Substitutions in a minibinder against a DUF3310 domain-containing protein

The target is a DUF3310 domain-containing protein, modelled with this sequence: MSVGDLSIGEYIKFSDRDNKQRYGQVLNVYQDVFYLKYVAVVKVDGIGTIKIDDNYDFISVPRPTSKEVEKTLDDKVNHPSHYQGRKGIDVIEFLYQQLTFEEFKGFMKGNMIKYPVRAGRKDNELADIKKARDYADRLIEKLEVEGNGI

Its binding site is mostly helical, a hydrophobic patch bordered by polar and charged side chains. Two helices of a 73-residue minibinder lie against it, starting from this sequence: SDYMERVIARILRIADRAMRRLLPEDASRAEEDEMIDALVSFADAVTAAHGVRLSPGEQRRLYREIESMVRNR

The predicted pose of the binder on its target:
């Protein structure tokens, strides 16, 4: 199935560039004039819009339930429990790219402490504990890459 | 102080880039607050990593500059 065969409003299940399963709704399909290939603009809950082409693995699916969408978010350490950008890059990944690793570790550790402390003082305790877990999981992922590569 | 100024300038450049790429133009107040909180946390981490100690006045000025950057974008 080619991206050019997709219709606006259609739902797809696809693997993103990090091999994470996502559900998305097609917002637009156009032909890129430089590469002469079809591109679909897909809205992905919790991430924003992502452009896909025929290099992505995707299938057309019925509209997913809220539980199905939430399950794909819970299956990955890279859940959008943080602010998400328009290009599918969240603040954590952006700062990882911009900061030295020592700076990045300090930022992540600070947030790992902040959210458990805040959780005891607000109505949204579960969400705050999940944020703390997510910061820890994502820091572990980067520690494995940086520490094991040297 | 030249070193401190270079670290602060780097913080503000990265903060501006993050805001422009990640914060929607129609962001709610809550979304702005989350961005400000993240950028303040990032500023604290960078100053700590570089051994930069800001006076309370300098820190307050930096935080206000980050807040203004987001609110008045």
């Amino acid at each position: 199935m080619s991206v050019g065969d997709l219709s606006i409003g259609e739902y797809i299940k696809f693997s993103d560039r990090d091999n994470k399963q996502r559900y998305g709704q097609v917002l637009n399909v156009y032909q890129d004039v430089f590469y002469l290939k079809y591109v679909a603009v897909v809205k992905v809950d919790g991430i924003g819009t992502i452009k896909i082409d025929d290099n992505y693995d995707f299938i057309s699916v019925p509209r997913p339930t809220s539980k199905e969408v939430e399950k794909t978010l819970d299956d990955k350490v890279n859940h959008p429990s943080h602010y998400q950008g328009r290009k599918g890059i969240d603040v954590i990944e952006f700062l990882y790219q911009q900061l030295t690793f020592e700076e990045f570790k300090g930022f992540m550790k600070g947030n790992m402490i902040k959210y458990p402390v805040r959780a005891g003082r607000k109505d949204n305790e579960l969400a705050d504990i999940k944020k703390a877990r997510d910061y820890a999981d994502r820091l572990i992922e980067k520690l494995e890459v940086e520490g094991n590569g040297i | 102080s030249d070193y401190m100024e270079r670290v602060i300038a780097r913080i503000l450049r990265i903060a501006d880039r993050a805001m422009r790429r990640l914060l929607p133009e129609d962001a709610s107040r809550a979304e702005e607050d989350e961005m400000i909180d993240a950028l303040v946390s990032f500023a604290d981490a960078v100053t700590a990593a570089h051994g930069v100690r800001l006076s309370p006045g300098e820190q307050r000025r930096l935080y206000r500059e980050i807040e203004s950057m987001v609110r008045n974008r």

The target's patch includes Ile89, Val91, Phe94, Leu95, Leu99 and Phe107, with Gln98 and Glu103 among its polar neighbours. Every structure and binding effect described here is a computed prediction, not a measurement. Each mutant is made from and compared with the template, meaning the best design so far.

1. R21K, in binder helix 1, is predicted to be harmless but no help. Arg21 only grazes the target's Phe94, whereas lysine rests against that ring in a shifted pose. Both side chains offer a long aliphatic stem with a positive tip, which may make them interchangeable here. The template keeps arginine.

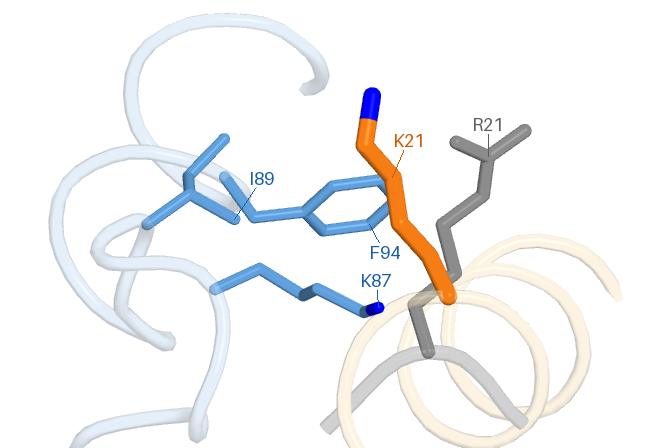
R21K, with the old side chain in gray, the new one in orange and the target's Lys87, Ile89 and Phe94 in blue. Dashes in these pictures mark polar contacts in a single prediction; the text goes by what most predictions agree on, which may be fewer bonds.

2. A38T, in binder helix 2, is predicted to strengthen binding. Alanine hardly reaches the target's Val91 and Phe107, while threonine packs against both. The larger, branched side chain probably fills space that alanine leaves open beside the hydrophobic patch. This mutant becomes the template.

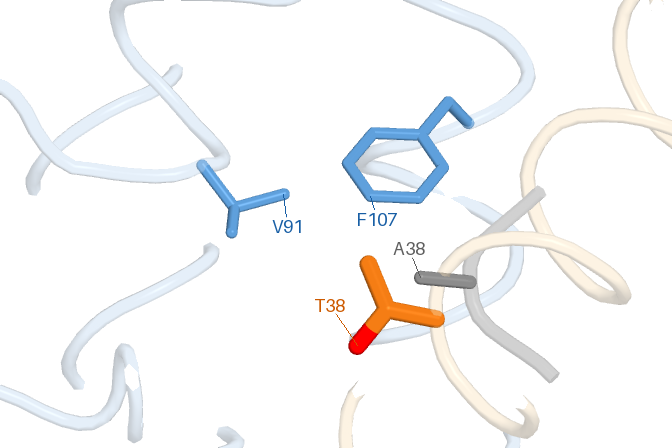
A38T beside the target's Val91 and Phe107.

3. H50N, in helix 2, gives a predicted gain. Histidine and asparagine each form a hydrogen bond to the target's Glu103, so the contacts alone do not explain the difference. The smaller amide may present its donor to the carboxylate with better geometry. Asn50 is carried forward with Thr38.

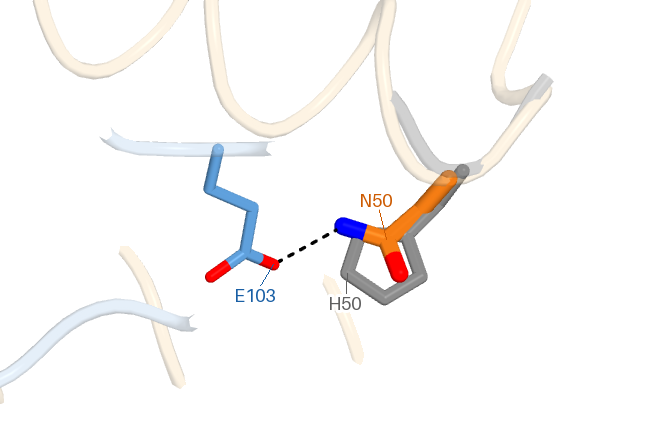
H50N with the target's Glu103.

4. A45L, in helix 2, is predicted to be very harmful. Ala45 sets its lone methyl group against the target's Phe107, and with leucine the binder can no longer be placed reliably on the target. The likely cause is crowding where the two helical surfaces come close together. Alanine stays.

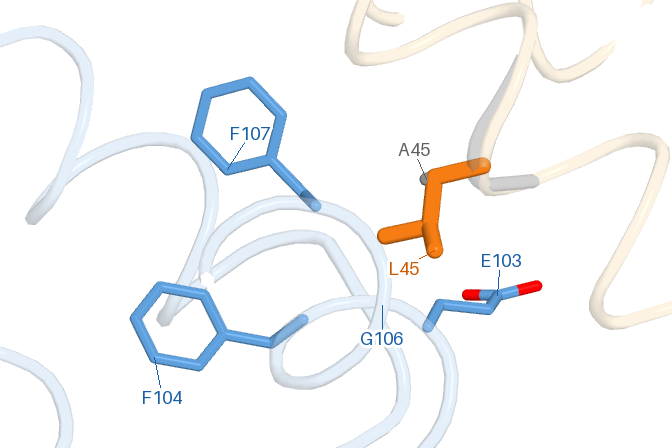
A45L laid onto the template's pose, with the target's Glu103, Phe104, Gly106 and Phe107.

5. I14Q, in helix 1, brings a large predicted loss. Ile14 lies against the target's Gln98; the new glutamine instead hydrogen bonds to that residue's backbone, and the pose moves. A polar amide gives up water to enter an interface, and the new bond apparently cannot repay both that cost and the lost nonpolar packing. The substitution is dropped.

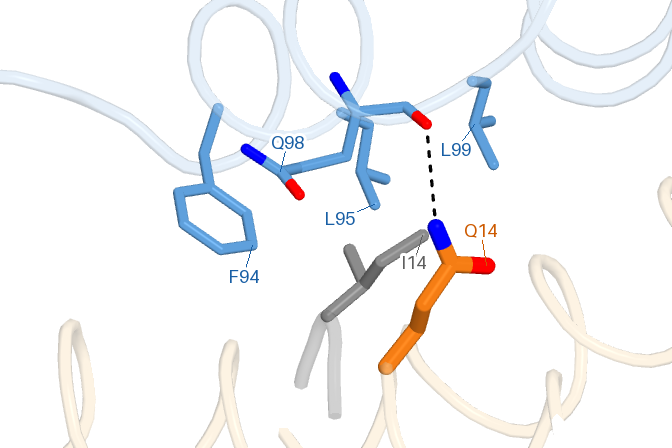
I14Q among the target's Phe94, Leu95, Gln98 and Leu99.

6. E31D, in helix 2, leaves predicted affinity about the same. Neither glutamate nor aspartate holds a lasting contact with the target, although the pose shifts. Shortening an acidic side chain that has no partner plausibly costs nothing, and the template is unchanged.

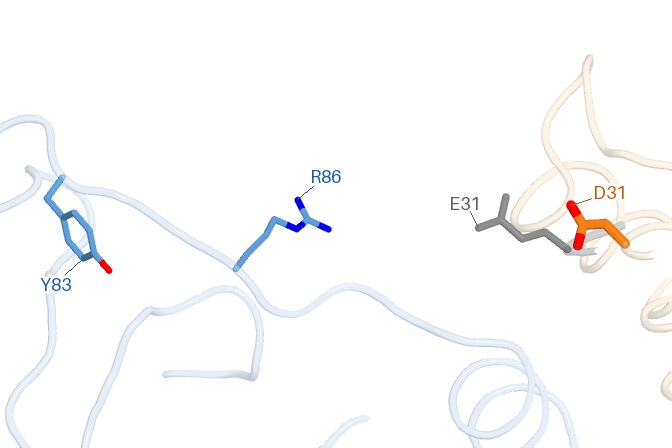
E31D with the target's Tyr83 and Arg86.

7. I14M is predicted to weaken binding. Methionine preserves this helix 1 position's contact with the target's Gln98 and also reaches its Leu99, so touching more residues does not ensure a better fit. Compact, branched isoleucine may suit the space better than a flexible chain, although staying nonpolar seems less costly than switching to glutamine. The template retains Ile14.

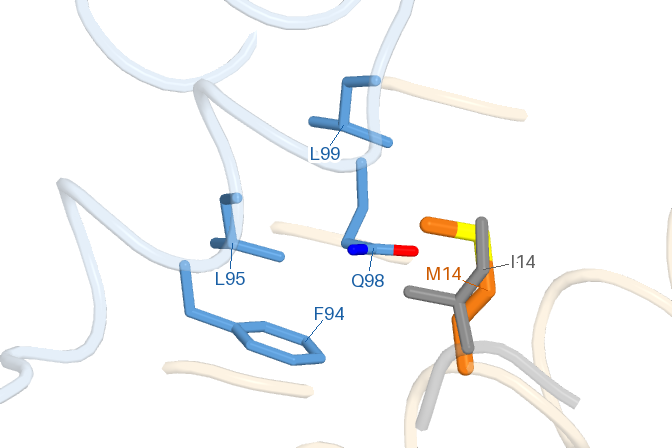
I14M near the target's Phe94, Leu95, Gln98 and Leu99.

8. A45H underperforms badly in silico. Where alanine on helix 2 touches the target's Phe107, histidine contacts both Phe107 and Gly106 and hydrogen bonds to the glycine's backbone. Since aliphatic leucine and a polar ring both fare poorly, size is the probable problem: a bulky residue may keep the helix from seating closely. The mutant is set aside.

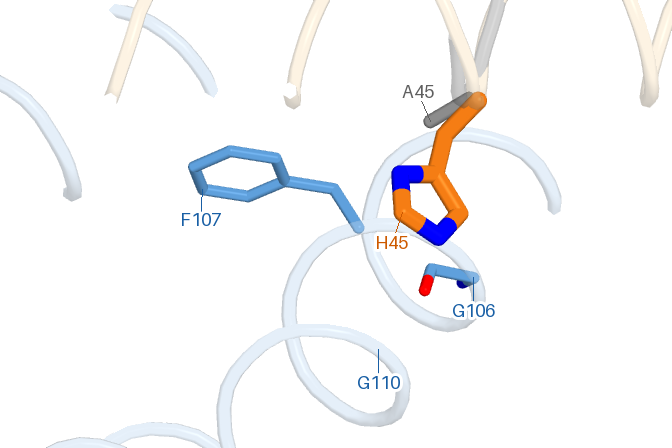
A45H with the target's Gly106, Phe107 and Gly110, the template laid onto the mutant's pose.

9. With I14W, in helix 1, predicted affinity is far lower. The template's isoleucine packs against the target's Gln98, but the mutant yields no dependable arrangement from which to read contacts. The indole is probably too large. Together, the glutamine, methionine and tryptophan mutants suggest that this position needs both nonpolar character and a compact shape, and isoleucine remains.

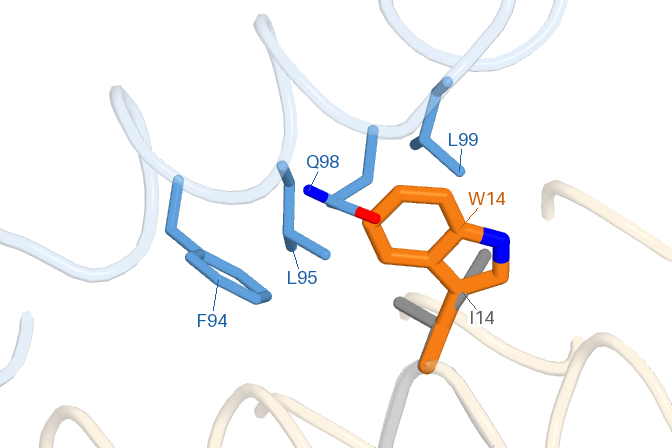
I14W laid onto the template's pose, with the target's Phe94, Leu95, Gln98 and Leu99.

10. T38D, in helix 2, is predicted to be neutral. Threonine touches the target's Val91 and Phe107, while aspartate keeps only Val91 in an altered pose. That a carboxylate is tolerated suggests a partly exposed position, where reaching Val91, as both residues do better than alanine, may be what matters. The template keeps Thr38.

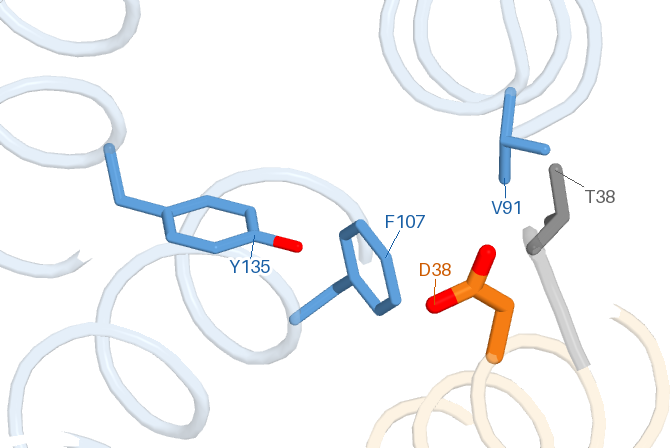
T38D beside the target's Val91, Phe107 and Tyr135.

11. P24W, in the loop between helices 1 and 2, produces neither a predicted gain nor a loss. Proline has no consistent partner in the template, whereas tryptophan leans on the target's Lys87 as the pose shifts. Contact with a flexible lysine outside the main patch may be worth little, and the substitution is not kept.

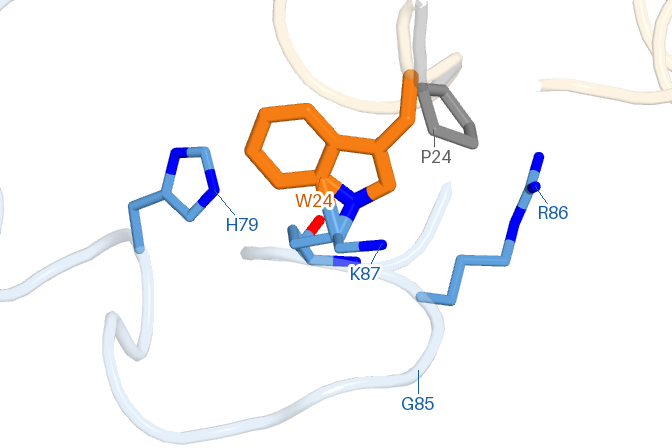
P24W with the target's His79, Gly85, Arg86 and Lys87, the template laid onto the mutant's pose.

12. R21N, in helix 1, performs about like the template in silico. Arg21 now lies along the target's Ile89 and Phe94; the shorter asparagine merely brushes Phe94, and the binder repositions. With lysine also tolerated, neither length nor positive charge appears essential here. Arginine is retained.

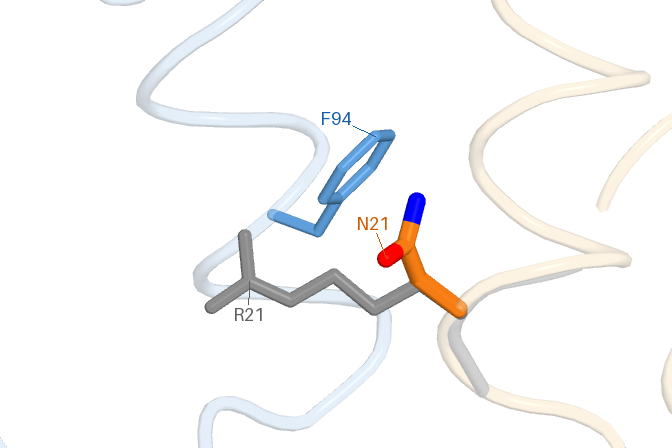
R21N and the target's Phe94, with the template superimposed on the mutant's pose.

13. L22Y, in helix 1, is predicted to be harmless, without benefit. Tyrosine covers the same target residues as leucine, namely Ile89, Asp90, Val91 and Phe94, while the binder's Arg21 loses its packing against Phe94. There seems to be room for a ring, but it engages no new partner. Leu22 stays in the template.

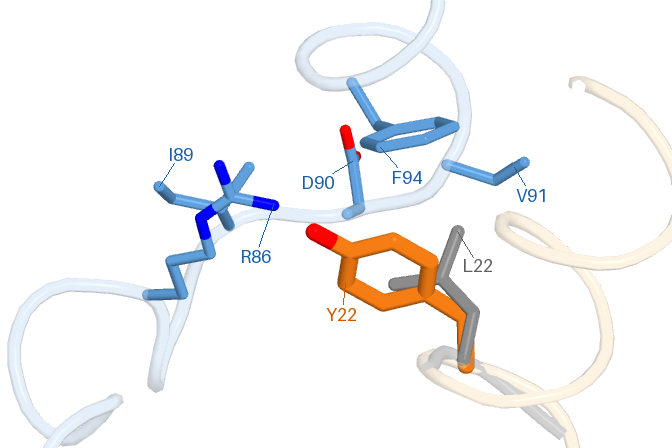
L22Y with the target's Arg86, Ile89, Asp90, Val91 and Phe94, shown in the mutant's pose.

14. D26N, in the loop after helix 1, makes no appreciable difference to predicted binding. The pose changes, but neither aspartate nor asparagine engages the target steadily. The charge removed is presumably too far from the interface to count, so the template stands.

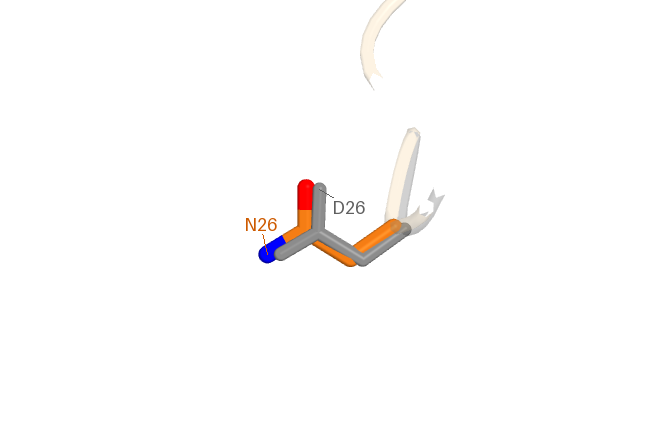
D26N in the mutant's pose, with no target residue near enough to draw.

15. E31W, in helix 2, leaves predicted affinity roughly level. Glutamate has no stable contact, while tryptophan meets the target's Gln31 and Tyr38. In the shifted pose, the binder's Glu34 also gains contact with the target's Val33, Phe34 and Leu36. The contacts do not explain why this extra surface earns nothing, and the substitution is not adopted.

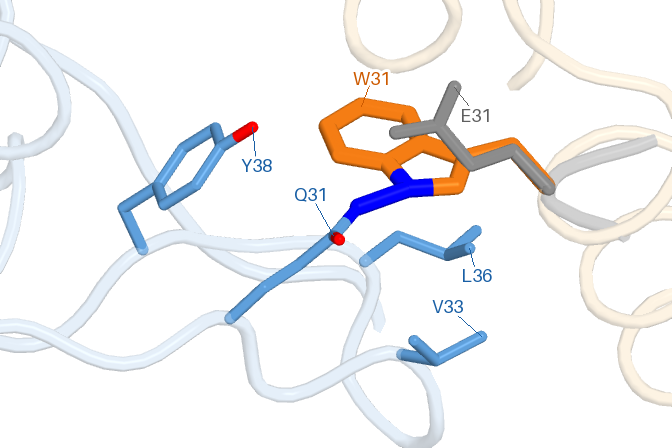
E31W with the target's Gln31, Val33, Leu36 and Tyr38, shown in the mutant's pose.

16. A49R, in helix 2, is predicted to neither strengthen nor weaken binding. Alanine touches the target's Glu103, and arginine extends across both Glu102 and Glu103 with a change of pose. Despite the complementary charges, no salt bridge appears, perhaps because the guanidinium stays in water. The template keeps Ala49.

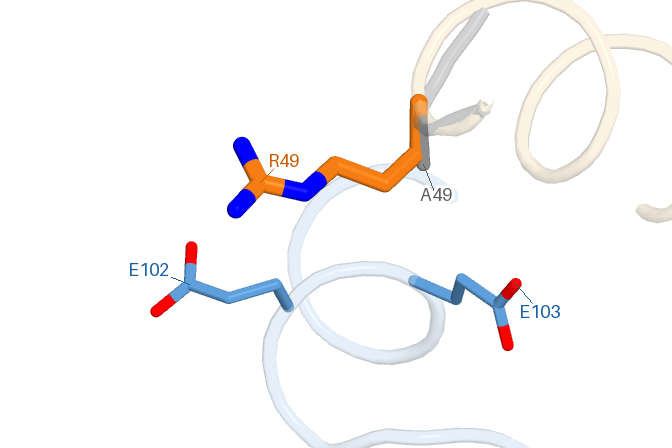
A49R beside the target's Glu102 and Glu103, the template laid onto the mutant's pose.

17. R10N, in helix 1, is predicted to be harmful. Arg10 forms a salt bridge with the target's Glu103, whereas asparagine finds no steady partner and the pose moves. Being short and neutral, it probably lacks both the reach and the charge to pair with that carboxylate. Arginine remains.

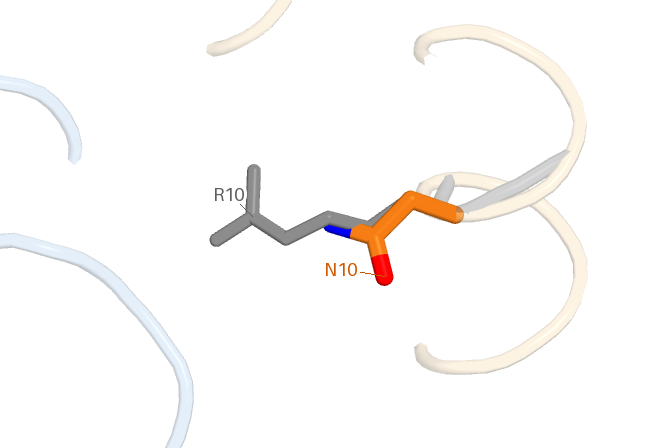
R10N in the mutant's pose, with no target residue close enough to be shown.

18. V46N, in helix 2, results in a predicted loss. Valine's packing against the target's Glu103 gives way to a hydrogen bond with the same residue, the pose shifts, and the binder's Ser41 no longer packs against the target's Phe107. The polar contact may draw the helix away from its fit on the patch, and asparagine is also a poor helix former. Val46 stays in the template.

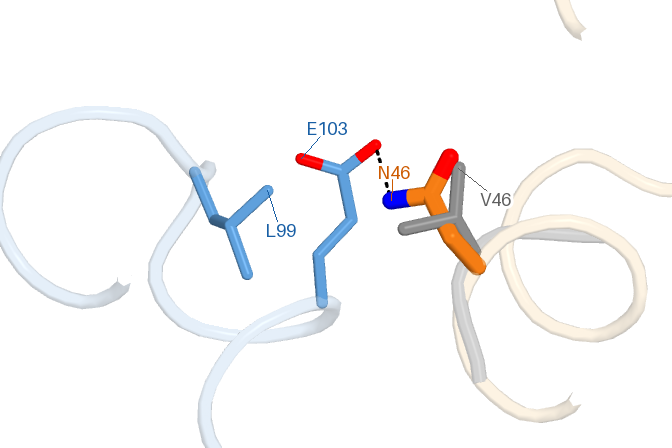
V46N with the target's Leu99 and Glu103, shown in the mutant's pose.

19. F42M, in helix 2, is predicted to be helpful. Methionine meets the same target residues as phenylalanine, Leu95, Leu99 and Phe107, while the pose adjusts and the binder's Ser41 loses its hydrogen bond to the target's Asn111. The contacts offer no direct explanation, but a flexible thioether chain may conform to this hydrophobic cluster better than a rigid ring. This mutant becomes the template.

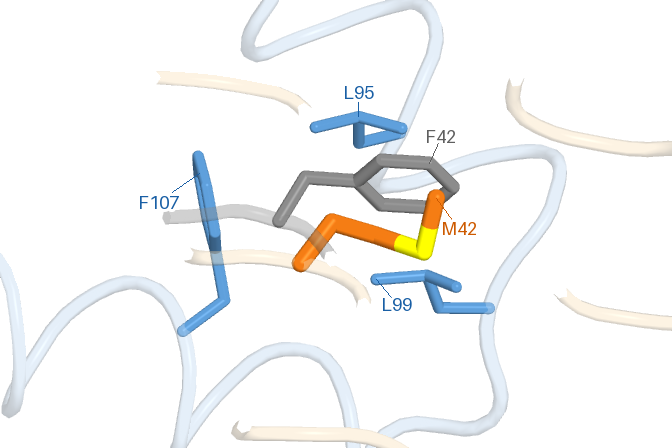
F42M among the target's Leu95, Leu99 and Phe107.

The best design overall is A38T/F42M/H50N, which far outperforms the starting design in silico and has a confidently predicted interface. Its sequence is: SDYMERVIARILRIADRAMRRLLPEDASRAEEDEMIDTLVSMADAVTAANGVRLSPGEQRRLYREIESMVRNR

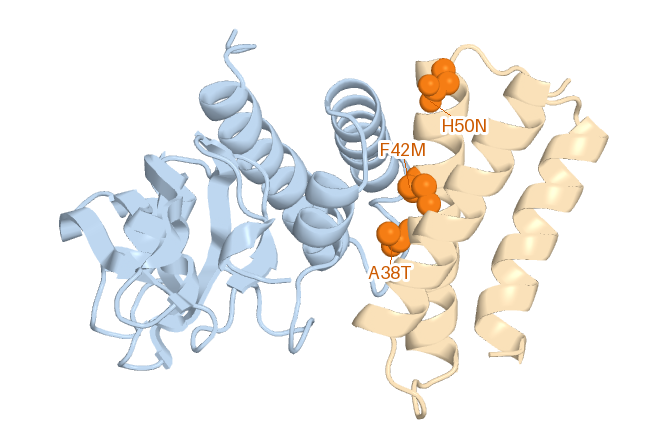
The whole final complex, with the target in pale blue, the binder in pale orange and the A38T/F42M/H50N side chains as orange spheres.

Against this target, the predictions favor two helices fitted closely to the hydrophobic patch. Binder position 42 does better with methionine than phenylalanine against the target's Leu95, Leu99 and Phe107. Position 38 benefits from a side chain that reaches the target's Val91, with threonine and aspartate about equal. Position 14 prefers compact, nonpolar isoleucine beside the target's Gln98, and position 45 prefers small alanine against its Gly106 and Phe107. Around the target's Glu103, the favored binder residues are arginine at 10 for a salt bridge, valine at 46 for packing and asparagine at 50 for a hydrogen bond.

Binder positions 21, 22, 24, 26, 31 and 49 accept the substitutions tried, with no predicted gain. The predictions disfavor bulk at 45, a polar, flexible or oversized side chain at 14, a short neutral residue at 10, and trading nonpolar packing for a hydrogen bond at 14 or 46.